The target was the large ribosomal RNA subunit accumulation protein YceD, from Betaproteobacteria.

Target sequence: MSLQESDWTPRSLPLLAWIEHGGVYETKLDAEHLVDTMPRLYSLSLHPPREALRWRASGLSDLDVAERRHWLRLEASAQLILTCQRCMHPLSLDLKVKRRFLVAPNEALANKLEDSAQDDYDVIAHDKQFDLLALIEDELLLALPIVPKHLQCEPPVLAQAEPSQESTRQRPFAVLSTLKRSKESGE

Starting minibinder: QFPPYGYRSRRDRRLARRLQMFPGYPGYNPRYLTPYQQELLETLQERLEARMQRRHYRRHHHRR

This is the structural model for those sequences.
Amino acid sequence: MSLQESDWTPRSLPLLAWIEHGGVYETKLDAEHLVDTMPRLYSLSLHPPREALRWRASGLSDLDVAERRHWLRLEASAQLILTCQRCMHPLSLDLKVKRRFLVAPNEALANKLEDSAQDDYDVIAHDKQFDLLALIEDELLLALPIVPKHLQCEPPVLAQAEPSQESTRQRPFAVLSTLKRSKESGE
Amino acid sequence: QFPPYGYRSRRDRRLARRLQMFPGYPGYNPRYLTPYQQELLETLQERLEARMQRRHYRRHHHRR
């Protein structure tokens, strides 16, 4: 019955067939496997998070104007330990993504469907060896803030804790302003 | 020259858009990338390049 399904893994999945079989993954990736499985995402974390990555993927089909459409729904939640870009101390960030994908039979049809796609879903092309884990990793990467910050924190005053090392010797800004050629009243 | 069709898929456009918005993101300093920002930018660039490379591979081998 499930002989073909027993060969299907989230790393190499015949995506359309999986959807047509009503495929569902509801699982977690335990903390000790995070870096090996999603190295691009977790290399951004200061240290191993304690929370597992949880994800759910499900396939469903519907009928639109006599054409069968195949959908992939994806939900994922992850924790990363980032550096707060304001205070420079560790920040525990919880990421959650919820995405829908219309699955086209091939890249050419995917490109056509992209031209008319609505904003609330993306279009992806079928692959007989689809890497669902890479898709999840990409979606989590896209969800990362460029400037992660605590809700309330102060910039480090310590950025000036060694002013003699920066402003007096290494950064001759004050010297330049006094030597400067033009700031003298002679301008 | 710029490839005219490297960003056709919405996911590729989302990746490219993230990269293009780095300089204008609130609180981002384009003259001073933090280690986090540098690593995130490099990771996103790598992902976009990998996806474009896969698309070019398929186009070059379609005649089979």

Nothing was measured at the bench: all structures and effects on binding were computed predictions.

## Step 1: L15P and R18K

When L15P and R18K were applied to the binder, predicted binding fell sharply. In the binder's first helix, L15 had rested on target L142, while R18 had hydrogen-bonded to the backbone of target L144 and lain against I146. The variant could not be placed on the target with any confidence, so its contacts were unknown. Proline lacks the amide hydrogen that a helix relies on, making it the likelier cause, although this step did not separate the substitutions. The starting design remained the running best.

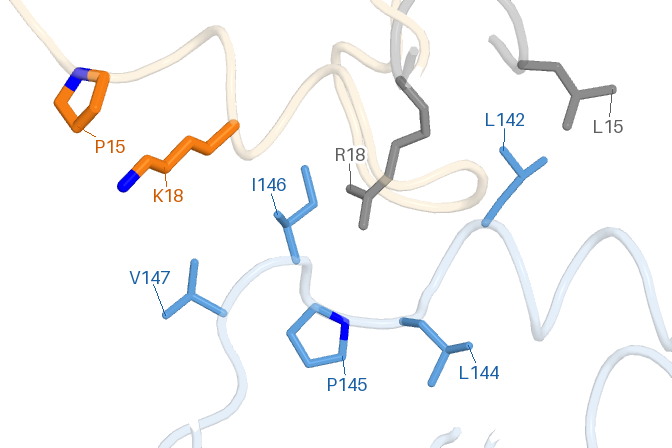
L15P and R18K are overlaid on the earlier pose near target L142, L144 and I146, with old side chains gray, new ones orange and target residues blue. The close-ups each come from a single predicted structure, whose polar contacts are dashed; the discussion ignores those that don't recur across predictions.

## Step 2: Y36W and R55H

In the model, Y36W and R55H left the binder about as sticky toward the target as before. Y36, in the second helix, had sat among target L82, Q85, I146 and P148, hydrogen-bonding to the backbone of P145. Tryptophan kept that bond, added one to the backbone of I146 and reached target L44 and L144. Farther along the binder, H55 only grazed target E107, with which arginine had formed a salt bridge. A gain may have offset a loss, or both may have mattered little. Neither substitution was kept.

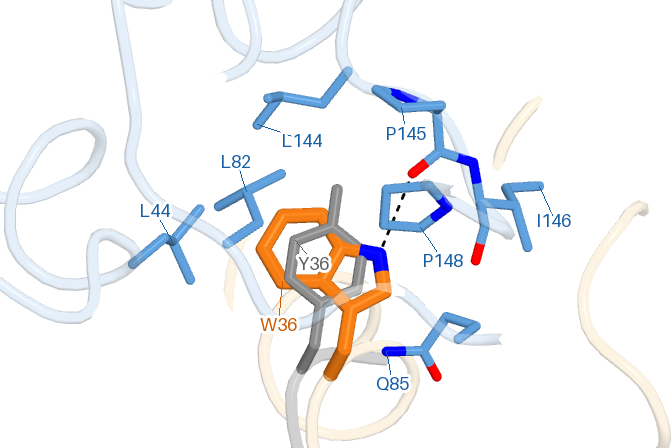
Y36W is shown among target L44, L82, Q85, P145 and P148.

## Step 3: R8H

On this prediction, R8H made little difference to binding. R8, in the loop before the binder's first helix, had leaned on target N111 and paired with D115. The shorter, largely neutral histidine lost the salt bridge and merely brushed target N111 and E114, which suggested that this ion pair contributed little. The running best kept R8.

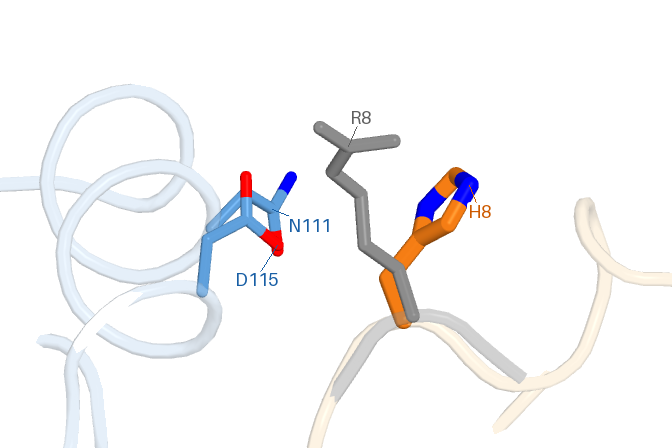
R8H is shown beside target N111 and D115.

## Step 4: R18F

With R18F in the binder, binding was predicted to go down. Phenylalanine lay against target L142 and I146, but its ring had no donor to replace arginine's hydrogen bond to the backbone of target L144. Elsewhere, binder T34 lost its hydrogen bond to target Q85. Nonpolar contact at position 18 apparently could not make up for the missing backbone bond, and the substitution was dropped.

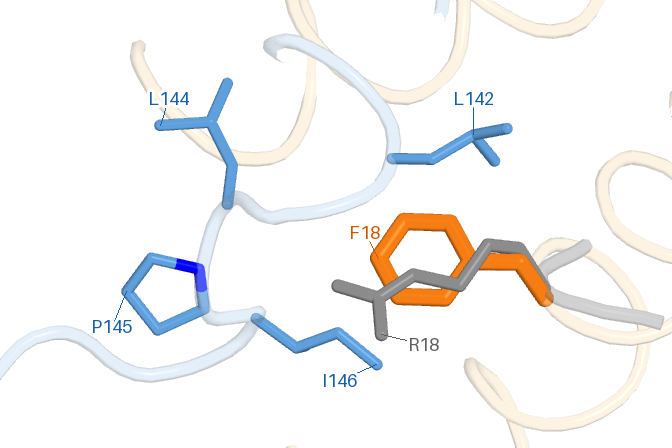
R18F is shown with target L142, L144, P145 and I146.

## Step 5: Y25W

As modelled, Y25W rendered the binder scarcely more or less sticky. Y25, in the loop between the binder's helices, had touched target I146 and V147, whereas tryptophan found no lasting partner. Meanwhile binder R18 gained a hydrogen bond to the backbone of target L142, and binder R47 a salt bridge to target E137. The tyrosine's contacts seemed either dispensable or readily compensated. The running best was unchanged.

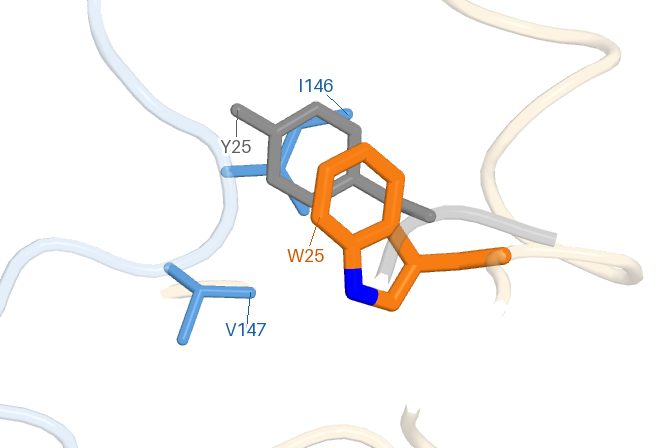
Y25W is shown near target I146 and V147.

## Step 6: T43L and H56G

The prediction for T43L with H56G was stronger binding. In the second helix, T43 had touched target L141; leucine instead settled against target R40 and L44. Leucine suits a helix better than threonine does, and can cover both another leucine and the aliphatic stem of an arginine. Binder position 56 made no persistent contact as histidine or glycine, while the distant binder S9 gained a hydrogen bond to target E114. The contacts pointed toward T43L, but its share was not isolated. Both substitutions entered the running best.

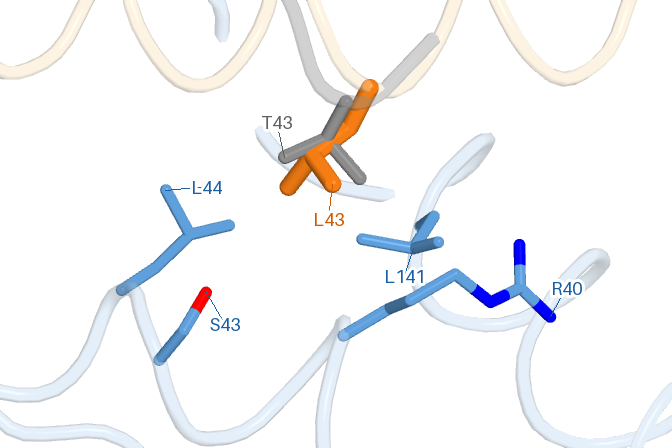
T43L is shown with target R40, S43, L44 and L141.

## Step 7: R18I

Once R18I was applied, computed binding went down. In the running best, R18 hydrogen-bonded to the backbone of target L142 and L144 and lay along L142 and I146. Isoleucine, short and branched, made no such bonds and hardly reached those side chains, and the binder shifted on the target. As with phenylalanine, removing the donor plausibly loosened an anchor. R18 stayed.

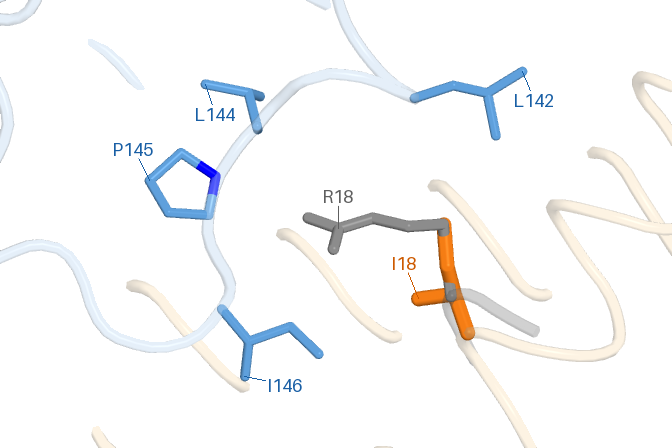
R18I is shown beside target L142, L144, P145 and I146.

## Step 8: R11K and T34N

In the calculation, R11K and T34N made the binder less sticky toward the target. R11, in the first helix, had lain against target F101, D122 and I124 while pairing with E139. Lysine preserved only the salt bridge, perhaps because it lacks arginine's broad, flat guanidinium group. In the binder's loop, N34 kept threonine's hydrogen bond to target Q85 but lost the close fit against it. Each substitution thus retained a polar link and surrendered packing, so neither could be blamed alone. Both were discarded.

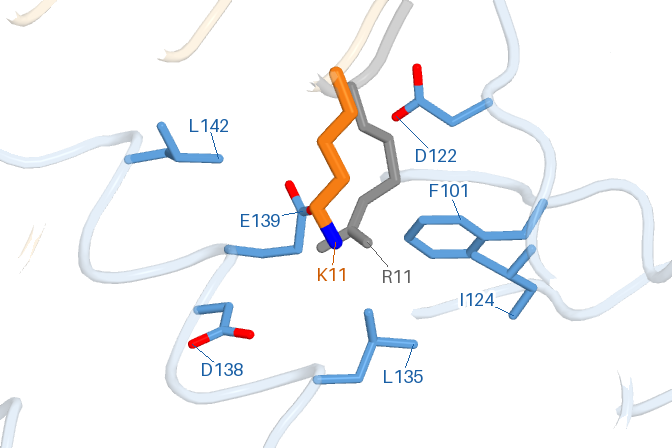
R11K is shown among target F101, D122, I124 and E139.

## Step 9: F22W

By this prediction, F22W made binding weaker. Both rings at this binder loop position rested on target I146, so the local contacts did not explain the decline. Farther away, binder S9 lost its hydrogen bond to target E114, while binder R10 and R13 gained salt bridges to it. The running best retained F22.

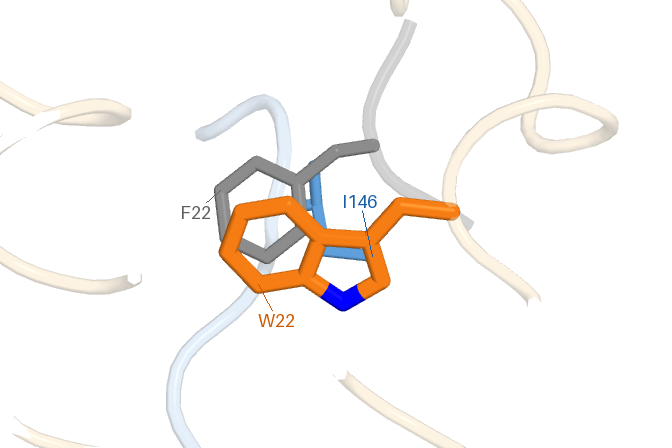
F22W is shown next to target I146.

## Step 10: R18Y

When R18Y was introduced, predicted binding stayed roughly flat. Tyrosine lost arginine's hydrogen bond to the backbone of target L142 but kept the one to L144, and its ring lay against L142, L144 and I146. Phenylalanine, which differs only in lacking the hydroxyl, had fared worse in an earlier background. The comparison suggested that this site needed a donor able to reach the target backbone more than it needed a positive charge. R18Y was not carried forward.

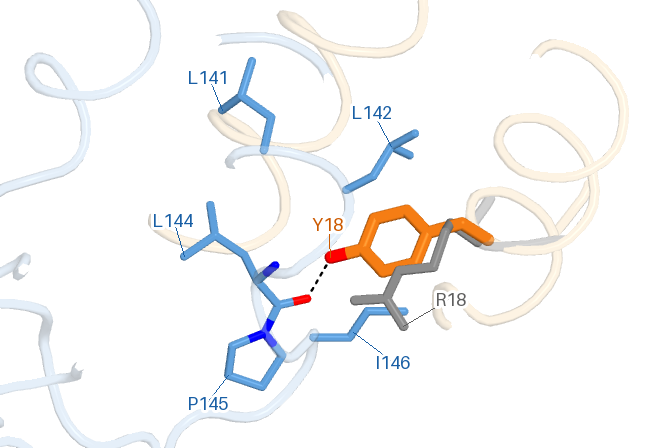
R18Y is shown with target L141, L142, L144 and I146.

## Step 11: L15F

In the model, L15F rendered the binder stickier toward the target. Leucine at this first-helix position had touched only target L142; phenylalanine kept that contact and extended to target D138. The larger ring probably covered more surface, including the nonpolar part of the aspartate. Nearby, binder R11 gained a salt bridge to target D122 and drew away from F101 and I124, so that packing appeared not to be essential. L15F joined the running best.

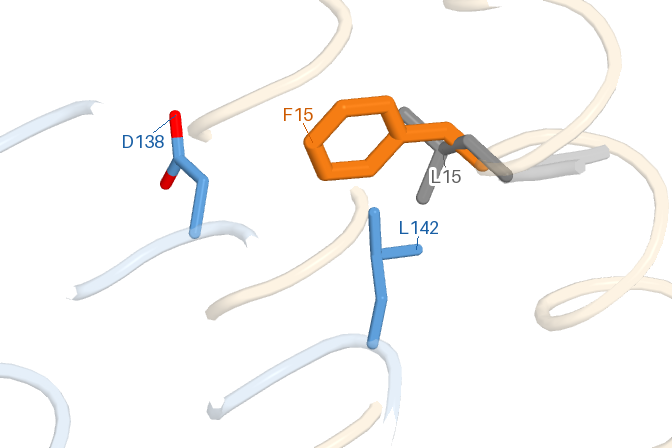
L15F is shown against target D138 and L142.

## Step 12: F22L and L43F

F22L together with L43F was predicted to make binding weaker. L22 still touched target I146, as phenylalanine had. F43 stayed on target R40 but exchanged target L44 for D138 and L141. At the same time, binder F15 lost contact with target D138, and binder T34 with target Q85. The new ring may have competed with F15 for space, or the smaller residue at 22 may have fitted less well. Neither substitution was retained.

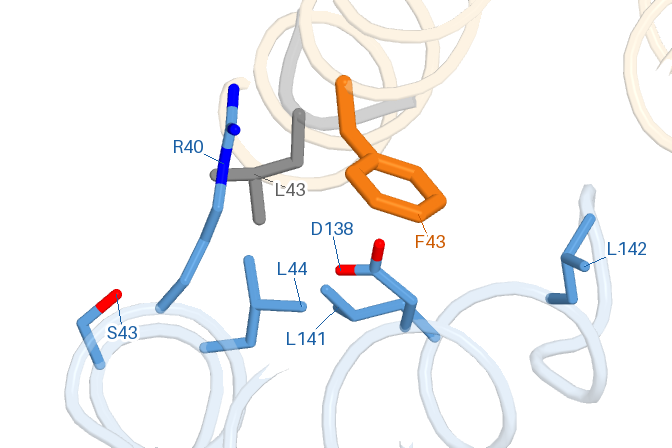
L43F is shown among target R40, L44, D138 and L141.

## Step 13: R14D

With R14D applied, predicted binding dropped steeply. R14, in the first helix, had formed salt bridges with target D122 and E139, despite lying against the positively charged target R99. Aspartate lost those bridges and put a negative charge near D122, and binder R11 also lost its salt bridge to that residue. Turning attraction into repulsion at this acidic patch was the likely reason for so large a loss. The running best kept R14.

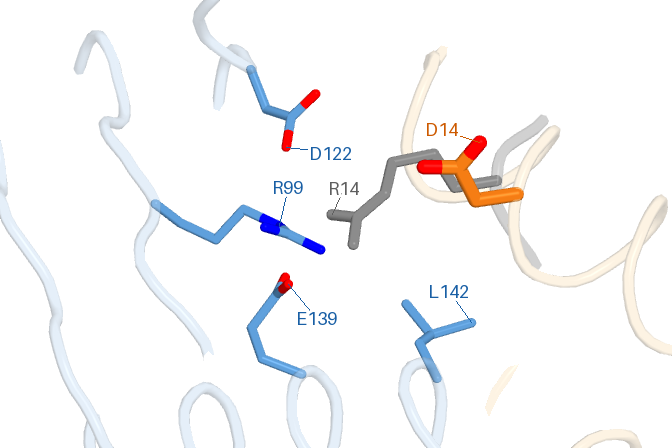
R14D is shown with target R99, D122, E139 and L142.

## Step 14: M21Q and Y57R

As computed, M21Q and Y57R left the binder's stickiness much the same. M21, in the first helix, had only skimmed target I146, and glutamine sat more closely against it. Binder position 57, in the tail, held no stable contact as either tyrosine or arginine. The extra contact and the unpaired charge seemed to bring no net benefit, and the pair was set aside.

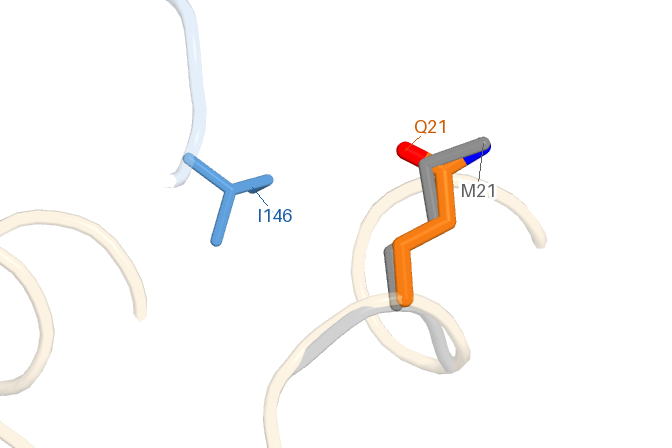
M21Q is shown beside target I146.

## Step 15: R18K

On this prediction, R18K made binding no appreciably stronger or weaker. Lysine kept arginine's hydrogen bonds to the backbone of target L142 and L144, resting on L142 instead of I146. This agreed with the inferred need for a long hydrogen-bond donor. It also pointed to proline as the cause of the loss in step 1, although the background had since changed. R18 remained in place.

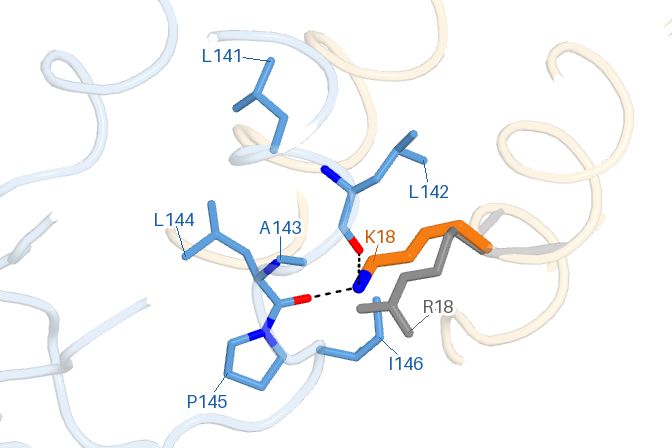
R18K is shown with target L142, A143, L144 and I146.

## The resulting design

The overall best carried L15F, T43L and H56G. It was predicted to bind far better than the starting design, with a confidently modelled interface.

Final sequence: QFPPYGYRSRRDRRFARRLQMFPGYPGYNPRYLTPYQQELLELLQERLEARMQRRGYRRHHHRR

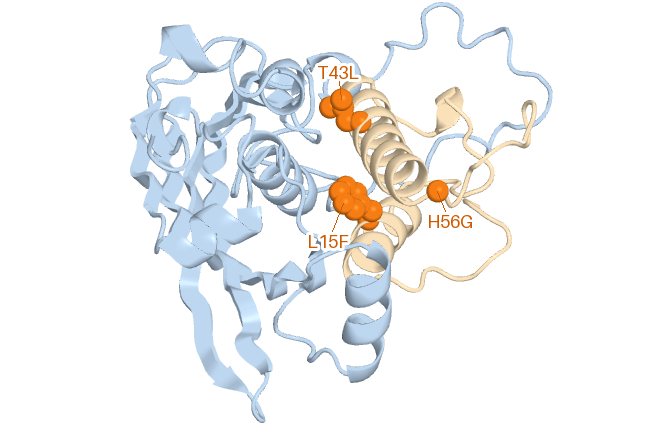
The whole complex is shown with the target pale blue, the binder pale orange and the side chains that differ from the start as orange spheres.

## What the target wanted from a binder

The predictions favored a first helix presenting arginines at binder positions 11 and 14 to target D122 and E139, with the clearest evidence at 14. They preferred phenylalanine to leucine at 15, over target L142 and D138. At 18 they called for a side chain that could hydrogen-bond to the backbone of target L144, and arginine, lysine and tyrosine all served.

The favored design also placed F22 on target I146, an aromatic donor at 36 near target L82, P145 and P148, and leucine at 43 against target R40 and L44, though positions 36 and 43 were varied only alongside others. Binder positions 8, 21, 25, 55 and 57 appeared tolerant of the substitutions tried. The predictions argued against a negative charge at 14, a purely nonpolar residue at 18, tryptophan at 22 and, by inference, proline within the first helix.